The target is the Na+-translocating membrane potential-generating system MpsC domain-containing protein from Spirochaetota.

Target sequence (possibly a single domain): MKSDAAQLMRVAEEVLKYFYIRGSRSVKVSYDFGEERSFCAVSAKDILLEAKDEAYLRHVFDGPVQPEIANYYGTLVGRRRDELEMELVGTMAELEDLQNEEGLGVVLVLSRREMEYRSAHKK

Starting nanobody, numbered sequentially: QVQLQESGGGLVQPGGSLRLSCAASGSILYILISGWYRQTPGNQRELVATIILPDLIDYADSLKGRFTISRENAENTVYLQMNSLKPEDTAIYYCKYLVYINPRSREDYWGQGTQVTVSS

Folding the sequences together gives this model.
């Protein structure tokens, strides 16, 4: 299993836990592992996130992957465990889309660029 | 660049059916999301149905069972089969694609909109 694929699966697992803690009892995860970029979608049709939680998710996955930030979150005091774990994995994936709408539930789509593909195709 | 071509709208009686299509052309590396939204005057666009990744399909609850989304990958075309149409389904229908045109560039593309009118 490629290291980048393992990281994306770890991110999806934390999102699944996040939705479960927020009341979901039916979470679906779908993966598409590509040569250049891999994707996952985590879907919970049985819940809606509060506006503050939606904004939190958009913030956590906003911007490029930053592995150095993960080292700092181990020292944060006063954070809930699920928020600390989410912030840690948020540096490992990029936000593609977030749906949070009445009648559709919550869907979070994330991606991660394949490091091995970038190196192999530069030559 | 990517261009969308929508077709299949029109006027239909209640209980009737229509099939919308939306073909994407241009340089596309990967399609993440393809789907349909609709809009009535004075309201925001609302999601009708999407295909996320190869196989995660989502529908608005009120349309479940009457509408079916499908995709023809060989021609980058998404379809919306609309059955048992009601006057409440009258709207402009927009297709949407979220795609990567290269490994670093993600782009949203919207169709021009297709009118669907359901009236007796």
């Amino acid at each position: 299993m490629k290291s980048d694929a393992a990281q994306l699966m770890r991110v999806a697992e934390e999102v699944l836990k996040y939705f479960y803690i927020r009341g979901s009892r039916s979470v679906k995860v779908s993966y598409d592992f590509g040569e250049e970029r891999s994707f996952c979608a985590v879907s919970a049709k049985d819940i809606l996130l509060e506006a503050k939680d939606e904004a939190y998710l958009r913030h956590v996955f906003d911007g490029p992957v930053q592995p150095e930030i993960a080292n700092y979150y181990g020292t944060l005091v006063g954070r809930r465990r699920d928020e600390l774990e989410m912030e840690l994995v948020g540096t490992m994936a990029e936000l593609e889309d977030l749906q949070n709408e009445e009648g559709l539930g919550v869907v979070l789509v994330l991606s991660r660029r394949e490091m091995e593909y970038r190196s192999a195709h530069k030559k | 660049q990517v261009q969308l071509q929508e077709s299949g709208g029109g006027l239909v009686q209640p209980g009737g059916s229509l099939r919308l299509s939306c073909a994407a052309s241009g340089s596309i590396l990967y399609i993440l999301i393809s789907g349909w939204y609709r809009q009535t005057p004075g309201n925001q666009r609302e999601l009708v149905a999407t295909i996320i990744l190869p196989d995660l399909i989502d529908y608005a609850d009120s349309l479940k069972g009457r509408f079916t989304i499908s995709r023809e990958n060989a021609e980058n075309t998404v379809y919306l089969q609309m059955n048992s149409l009601k006057p409440e389904d009258t709207a402009i229908y927009y297709c949407k694609y979220l795609v990567y045109i290269n490994p670093r560039s993600r782009e949203d593309y919207w169709g021009q909109g297709t009118q669907v009118t359901v009236s007796s």

All structures and effects on binding described here are computed, not measured.

## Round 1: position 30

Q: The binder's Tyr30, in CDR1, hydrogen-bonds to target Asp32 and lies against Phe39. What does isoleucine do in its place?

A: Predicted affinity falls, so the starting design remains the running best. The mutant cannot be placed reliably on the target, but losing the hydroxyl and aromatic ring is a plausible cause.

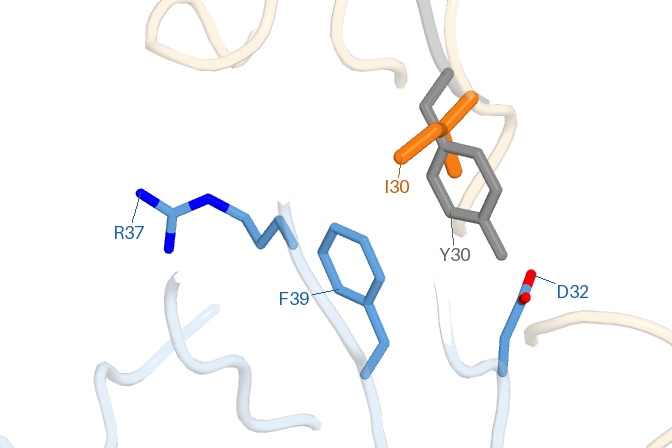
Isoleucine (orange, new) in place of Tyr30 (gray, old), with target Asp32, Arg37 and Phe39 (blue). Each close-up shows one of several predicted models, with close polar atoms joined by dashes; a bond that most other predictions lack is treated as absent in the text.

## Round 2: positions 53 and 54

Q: In CDR2, Leu53 covers target Ser30, Asp32, Phe39, Cys40 and Ala41, while Pro54 touches Asp32. What about proline in place of Leu53 and glutamate in place of Pro54?

A: The pair is expected to reduce affinity and is dropped. No dependable pose emerges. Proline may cover less of the target's strand, and glutamate may be repelled by Asp32.

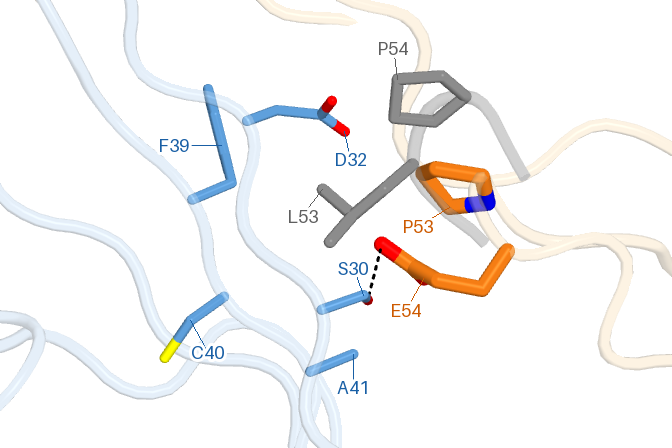
Proline at 53 and glutamate at 54, with target Ser30, Asp32, Phe39, Cys40 and Ala41.

## Round 3: positions 53 and 106

Q: CDR3's Arg106 forms a salt bridge with target Glu96 and a hydrogen bond to the Leu95 backbone. What follows from tyrosine there, with glycine in place of the broadly packed Leu53?

A: Predicted affinity falls sharply, and neither mutation is kept. The binding mode is uncertain. Removing a hydrophobic side chain and a charge pair together probably weakens two separate anchors.

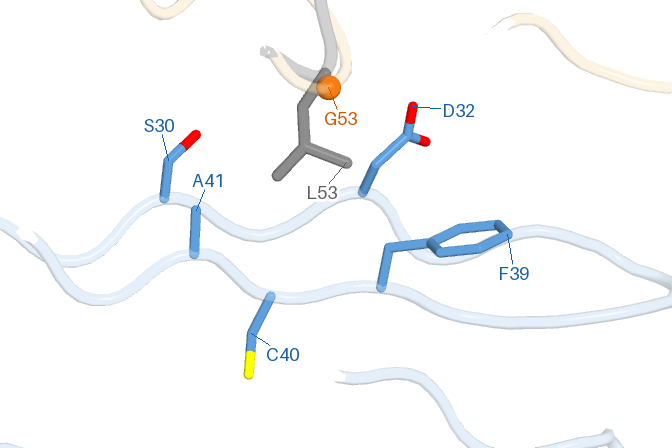
Glycine at 53, overlaid on the earlier pose, with target Ser30, Asp32, Phe39, Cys40 and Ala41.

## Round 4: positions 52 and 104

Q: CDR2's Ile52 rests on target Val107, and CDR3's Arg104 lies near the like-charged target Arg113. How does glutamine in place of both fare?

A: It is expected to reduce affinity, leaving the running best unchanged. Without a trustworthy pose the cause is unclear, though a long polar side chain may suit Val107 poorly.

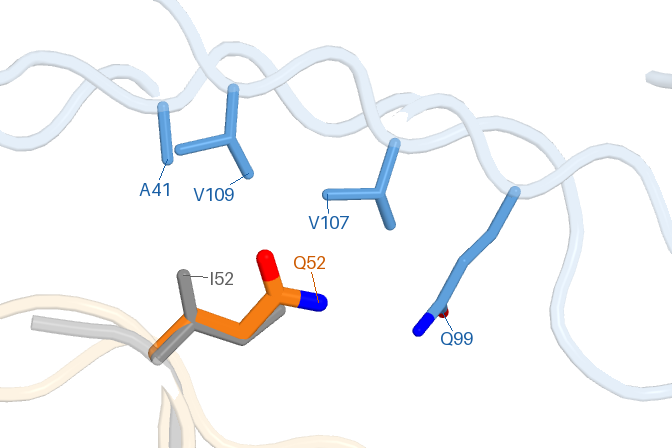
Glutamine at 52, with target Ala41, Gln99, Val107 and Val109.

## Round 5: position 98

Q: Leu98, in CDR3, only grazes target Glu96. What does tryptophan in its place bring?

A: Predicted affinity holds roughly steady, and leucine stays. The ring lies against target Asp97, but bulk without a complementary charge seems to offer this acidic patch little.

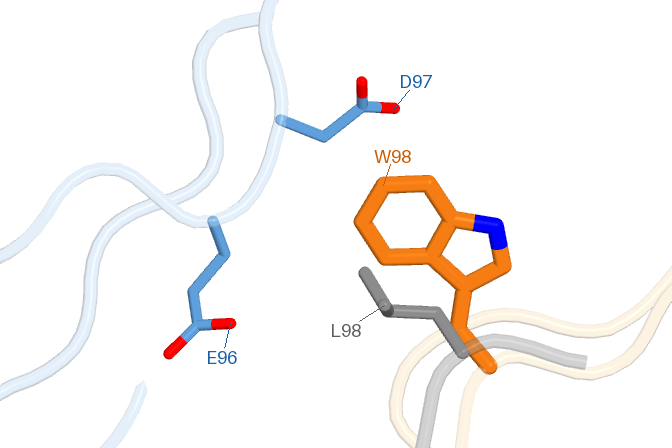
Tryptophan at 98, with target Glu96 and Asp97.

## Round 6: positions 56 and 58

Q: In CDR2, Leu56 brushes target Ser30, Ala41, Ser43 and Val107, and Asp58 pairs with target Lys45. What about asparagine in place of Leu56 and glutamate in place of Asp58?

A: Predicted affinity falls, and both are discarded. The complex is not modelled with confidence. Asparagine gives up hydrophobic surface and glutamate extends the charge's reach, and either could be responsible.

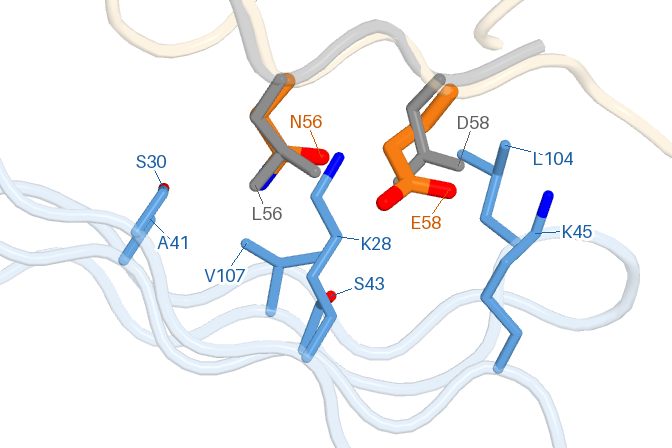
Asparagine at 56 and glutamate at 58, with target Lys28, Ser30, Ala41, Ser43, Lys45, Leu104 and Val107.

## Round 7: positions 98 and 103

Q: In CDR3, Leu98 skims target Glu96 and Pro103 leans on target Glu36. What happens with arginine in place of each?

A: This is expected to enhance affinity, and the double mutant becomes the running best. Arg98 forms a salt bridge with Asp97 and a hydrogen bond to the Glu96 backbone, while Arg103 pairs with Glu36. Matching the target's negative charges is the likely benefit, though the credit cannot be divided.

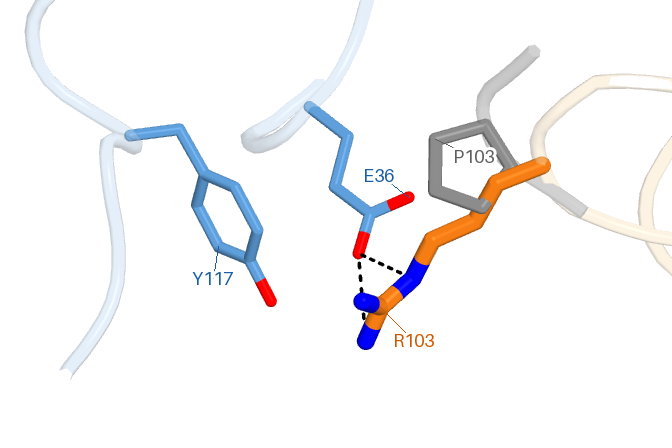
Arginine at 103, with target Glu36 and Tyr117.

## Round 8: positions 100 and 104

Q: CDR3's Tyr100 touches target Arg37 and Phe39 and hydrogen-bonds to Glu96, while Arg104 now has no lasting contact. What about lysine in place of Tyr100 and tyrosine in place of Arg104?

A: Predicted affinity rises, and both carry forward. Lys100 forms a salt bridge with Glu96, and Tyr104 finds no stable partner. The pose also shifts: binder Pro54 gains target Ser30 and Tyr31, while binder Tyr30 loses its bond to Asp32. The charge pair may help, but so may the repositioning.

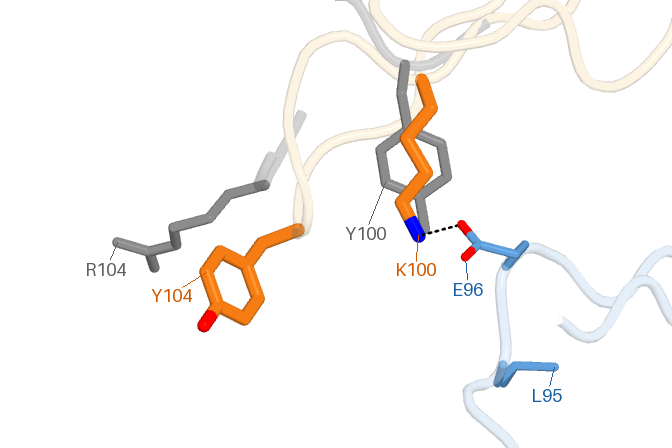
Lysine at 100 and tyrosine at 104, with the old binder overlaid on the new pose beside target Leu95 and Glu96.

## Round 9: position 33

Q: CDR1's Ile33 now sits against target Gln99. How does glutamine in its place fare?

A: The mutation is expected to enhance affinity and joins the running best. Gln33 hydrogen-bonds to Gln99, suggesting that this exposed amide prefers a polar partner to a hydrocarbon one.

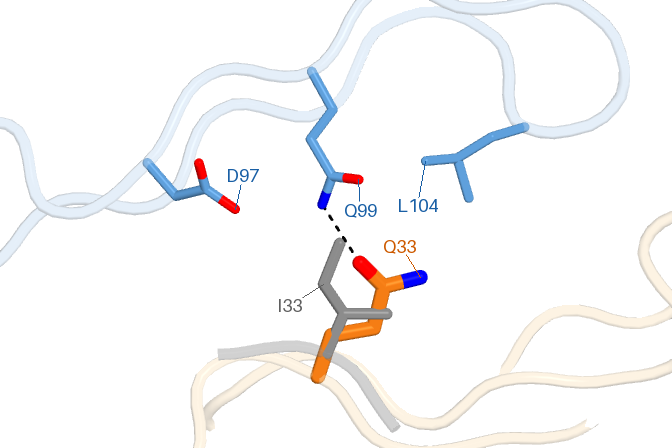
Glutamine at 33, with target Asp97, Gln99 and Leu104.

## Round 10: position 103

Q: CDR3's Arg103 now pairs with target Glu94 and Glu96, close to the positive Arg37. Does lysine in its place matter?

A: Predicted affinity barely moves, so arginine stays. Lys103 holds no consistent contact, while binder Arg106 gains a hydrogen bond to the target's Leu95 backbone. Lost attraction may be offset by reduced repulsion, or those salt bridges may contribute little.

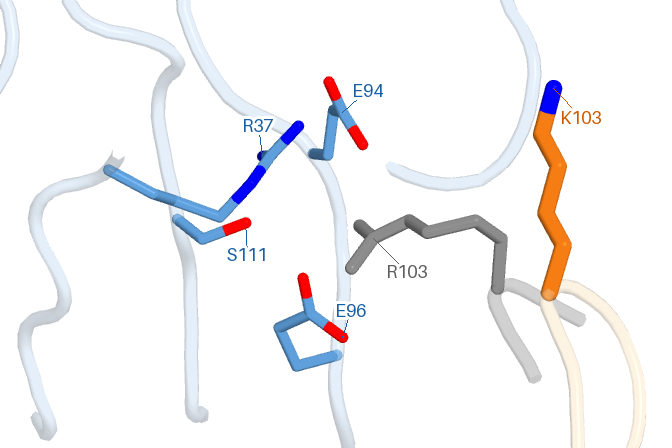
Lysine at 103, with target Arg37, Glu94, Glu96 and Ser111.

## Round 11: positions 54 and 55

Q: In CDR2, Pro54 nestles against target Ser30, Tyr31, Asp32, Phe39 and Cys40, while Asp55 hardly reaches Ser30. What about alanine in place of Pro54 and asparagine in place of Asp55?

A: The pair is expected to leave affinity about the same and is not adopted. The Ala54 backbone hydrogen-bonds to Asp32, and Asn55 bonds to Ser30. These may make up for the lost proline packing.

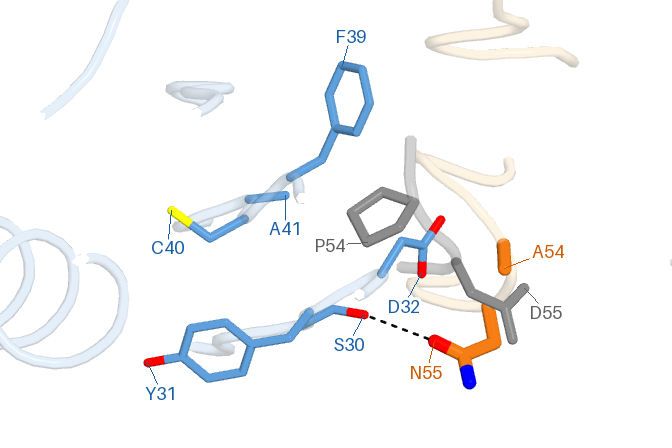
Alanine at 54 and asparagine at 55, with target Ser30, Tyr31, Asp32, Phe39, Cys40 and Ala41.

## Round 12: positions 32 and 53

Q: CDR1's Leu32 touches target Glu96 and Asp97, and CDR2's Leu53 touches Phe39. What comes of valine in place of Leu32 and phenylalanine in place of Leu53?

A: Predicted affinity falls steeply, and both leucines stay. Val32 reaches only Asp97. Phe53 still meets Phe39, but binder Pro54 loses Phe39 and Cys40, and binder Leu56 loses Lys28. The larger ring may pry CDR2 away, although the shorter valine could also contribute.

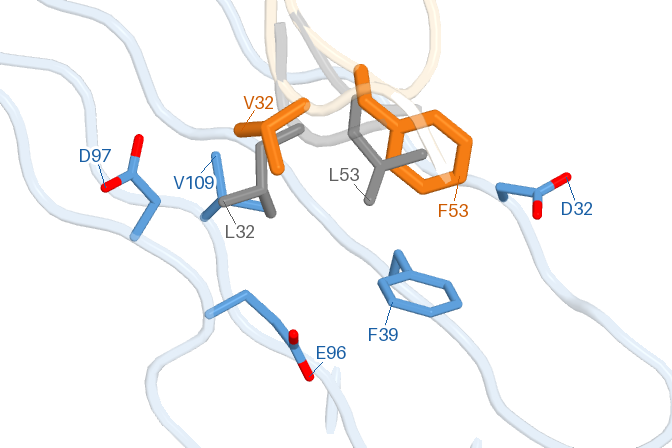
Valine at 32 and phenylalanine at 53, with target Asp32, Phe39, Glu96, Asp97 and Val109.

## Round 13: position 52

Q: CDR2's Ile52 still rests on target Val107. What does threonine do in its place?

A: Predicted affinity rises, giving a new running best. Thr52 keeps the Val107 contact, binder Leu56 gains target Val29, and binder Asp58 trades its Lys45 salt bridge for a hydrogen bond to Ser43. A smaller side chain that is still branched, unlike glutamine, may let the loop settle more snugly.

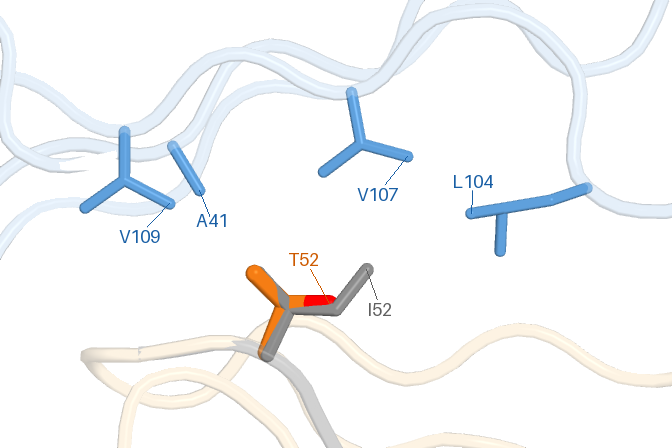
Threonine at 52, with target Ala41, Leu104, Val107 and Val109.

## Round 14: position 54

Q: CDR2's Pro54 still contacts target Ser30, Tyr31, Asp32, Phe39 and Cys40. What about alanine in its place, this time alone?

A: It is expected to reduce affinity, so proline stays. Ala54 makes a backbone hydrogen bond to Ser30 but packs against only Ser30 and Tyr31, and binder Leu53 loses Val109. Proline's shape and rigidity probably matter. Asn55 may have compensated in round 11, though that design also differed at position 52.

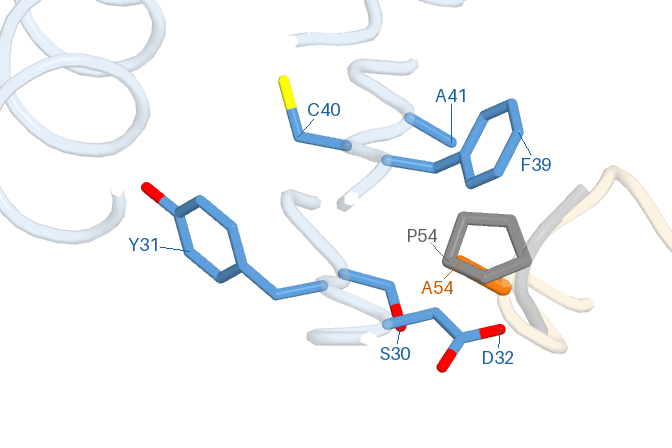
Alanine at 54, with target Ser30, Tyr31, Asp32, Phe39, Cys40 and Ala41.

## Round 15: positions 30 and 55

Q: CDR1's Tyr30 now lies against target Phe39 and Glu96, and CDR2's Asp55 grazes target Ser30. What about arginine in place of Tyr30 and glycine in place of Asp55?

A: Predicted affinity is essentially unchanged, and the running best stands. Gly55 remains peripheral. Arg30 keeps both contacts and forms a salt bridge with Glu96, but it approaches target Arg37, and binder Arg106 loses its bridge to Asp97. These effects plausibly cancel.

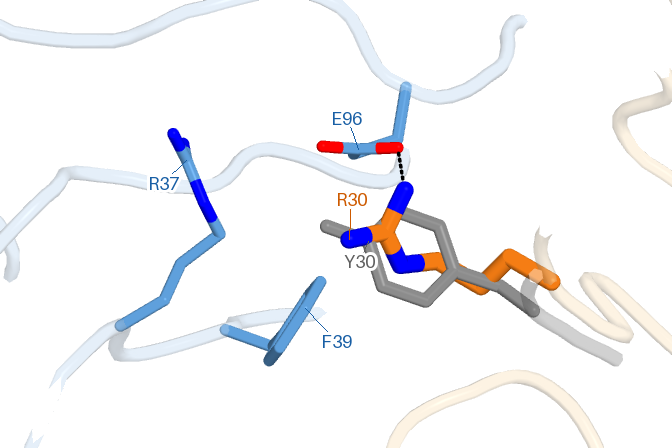
Arginine at 30, with target Arg37, Phe39 and Glu96.

## What the target wants

The best design overall comes from round 13 and carries Gln33, Thr52, Arg98, Lys100, Arg103 and Tyr104. Its interface is confidently modelled, and its predicted affinity is far above that of the start.

Final sequence: QVQLQESGGGLVQPGGSLRLSCAASGSILYILQSGWYRQTPGNQRELVATITLPDLIDYADSLKGRFTISRENAENTVYLQMNSLKPEDTAIYYCKYRVKINRYSREDYWGQGTQVTVSS

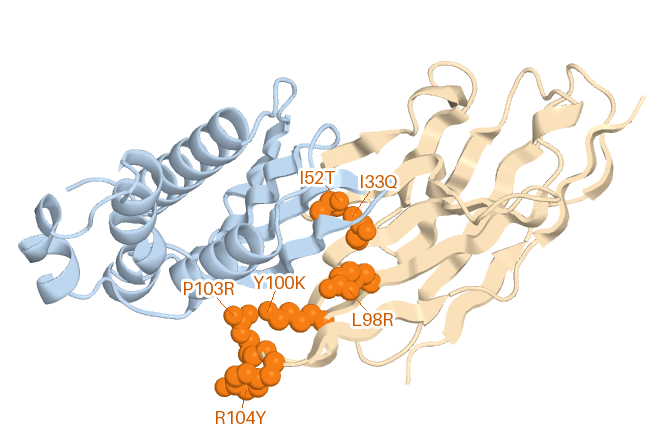
The final complex, with the target pale blue, the binder pale orange and the mutated side chains as orange spheres.

The predictions favor positive CDR3 side chains facing the target's acidic strand: Lys100 at Glu96, and Arg98 and Arg106 at Asp97. Binder positions 103 and 104 make no steady contact in the final model. In CDR1, they favor polar Gln33 opposite target Gln99, with Leu32 against Glu96 and Asp97, and a long, flat-ended side chain such as Tyr30 over Phe39.

In CDR2, they favor a close fit: small Thr52 on target Val107, Leu53 on Phe39 and Val109, rigid Pro54 across the neighboring strands, and Leu56 beside Val29 and Ala41. At the edge, binder Asp58 and framework Asp61 pair with target Lys28 and Lys45, respectively, while framework Leu47 covers target Leu104.

They argue against isoleucine at binder position 30 and alanine alone at 54. Replacing Leu53 also looks risky, although every such mutation comes paired with another. Extra bulk at 98 brings no predicted gain, and neither do the salt bridges near target Arg37 appear to be worth much.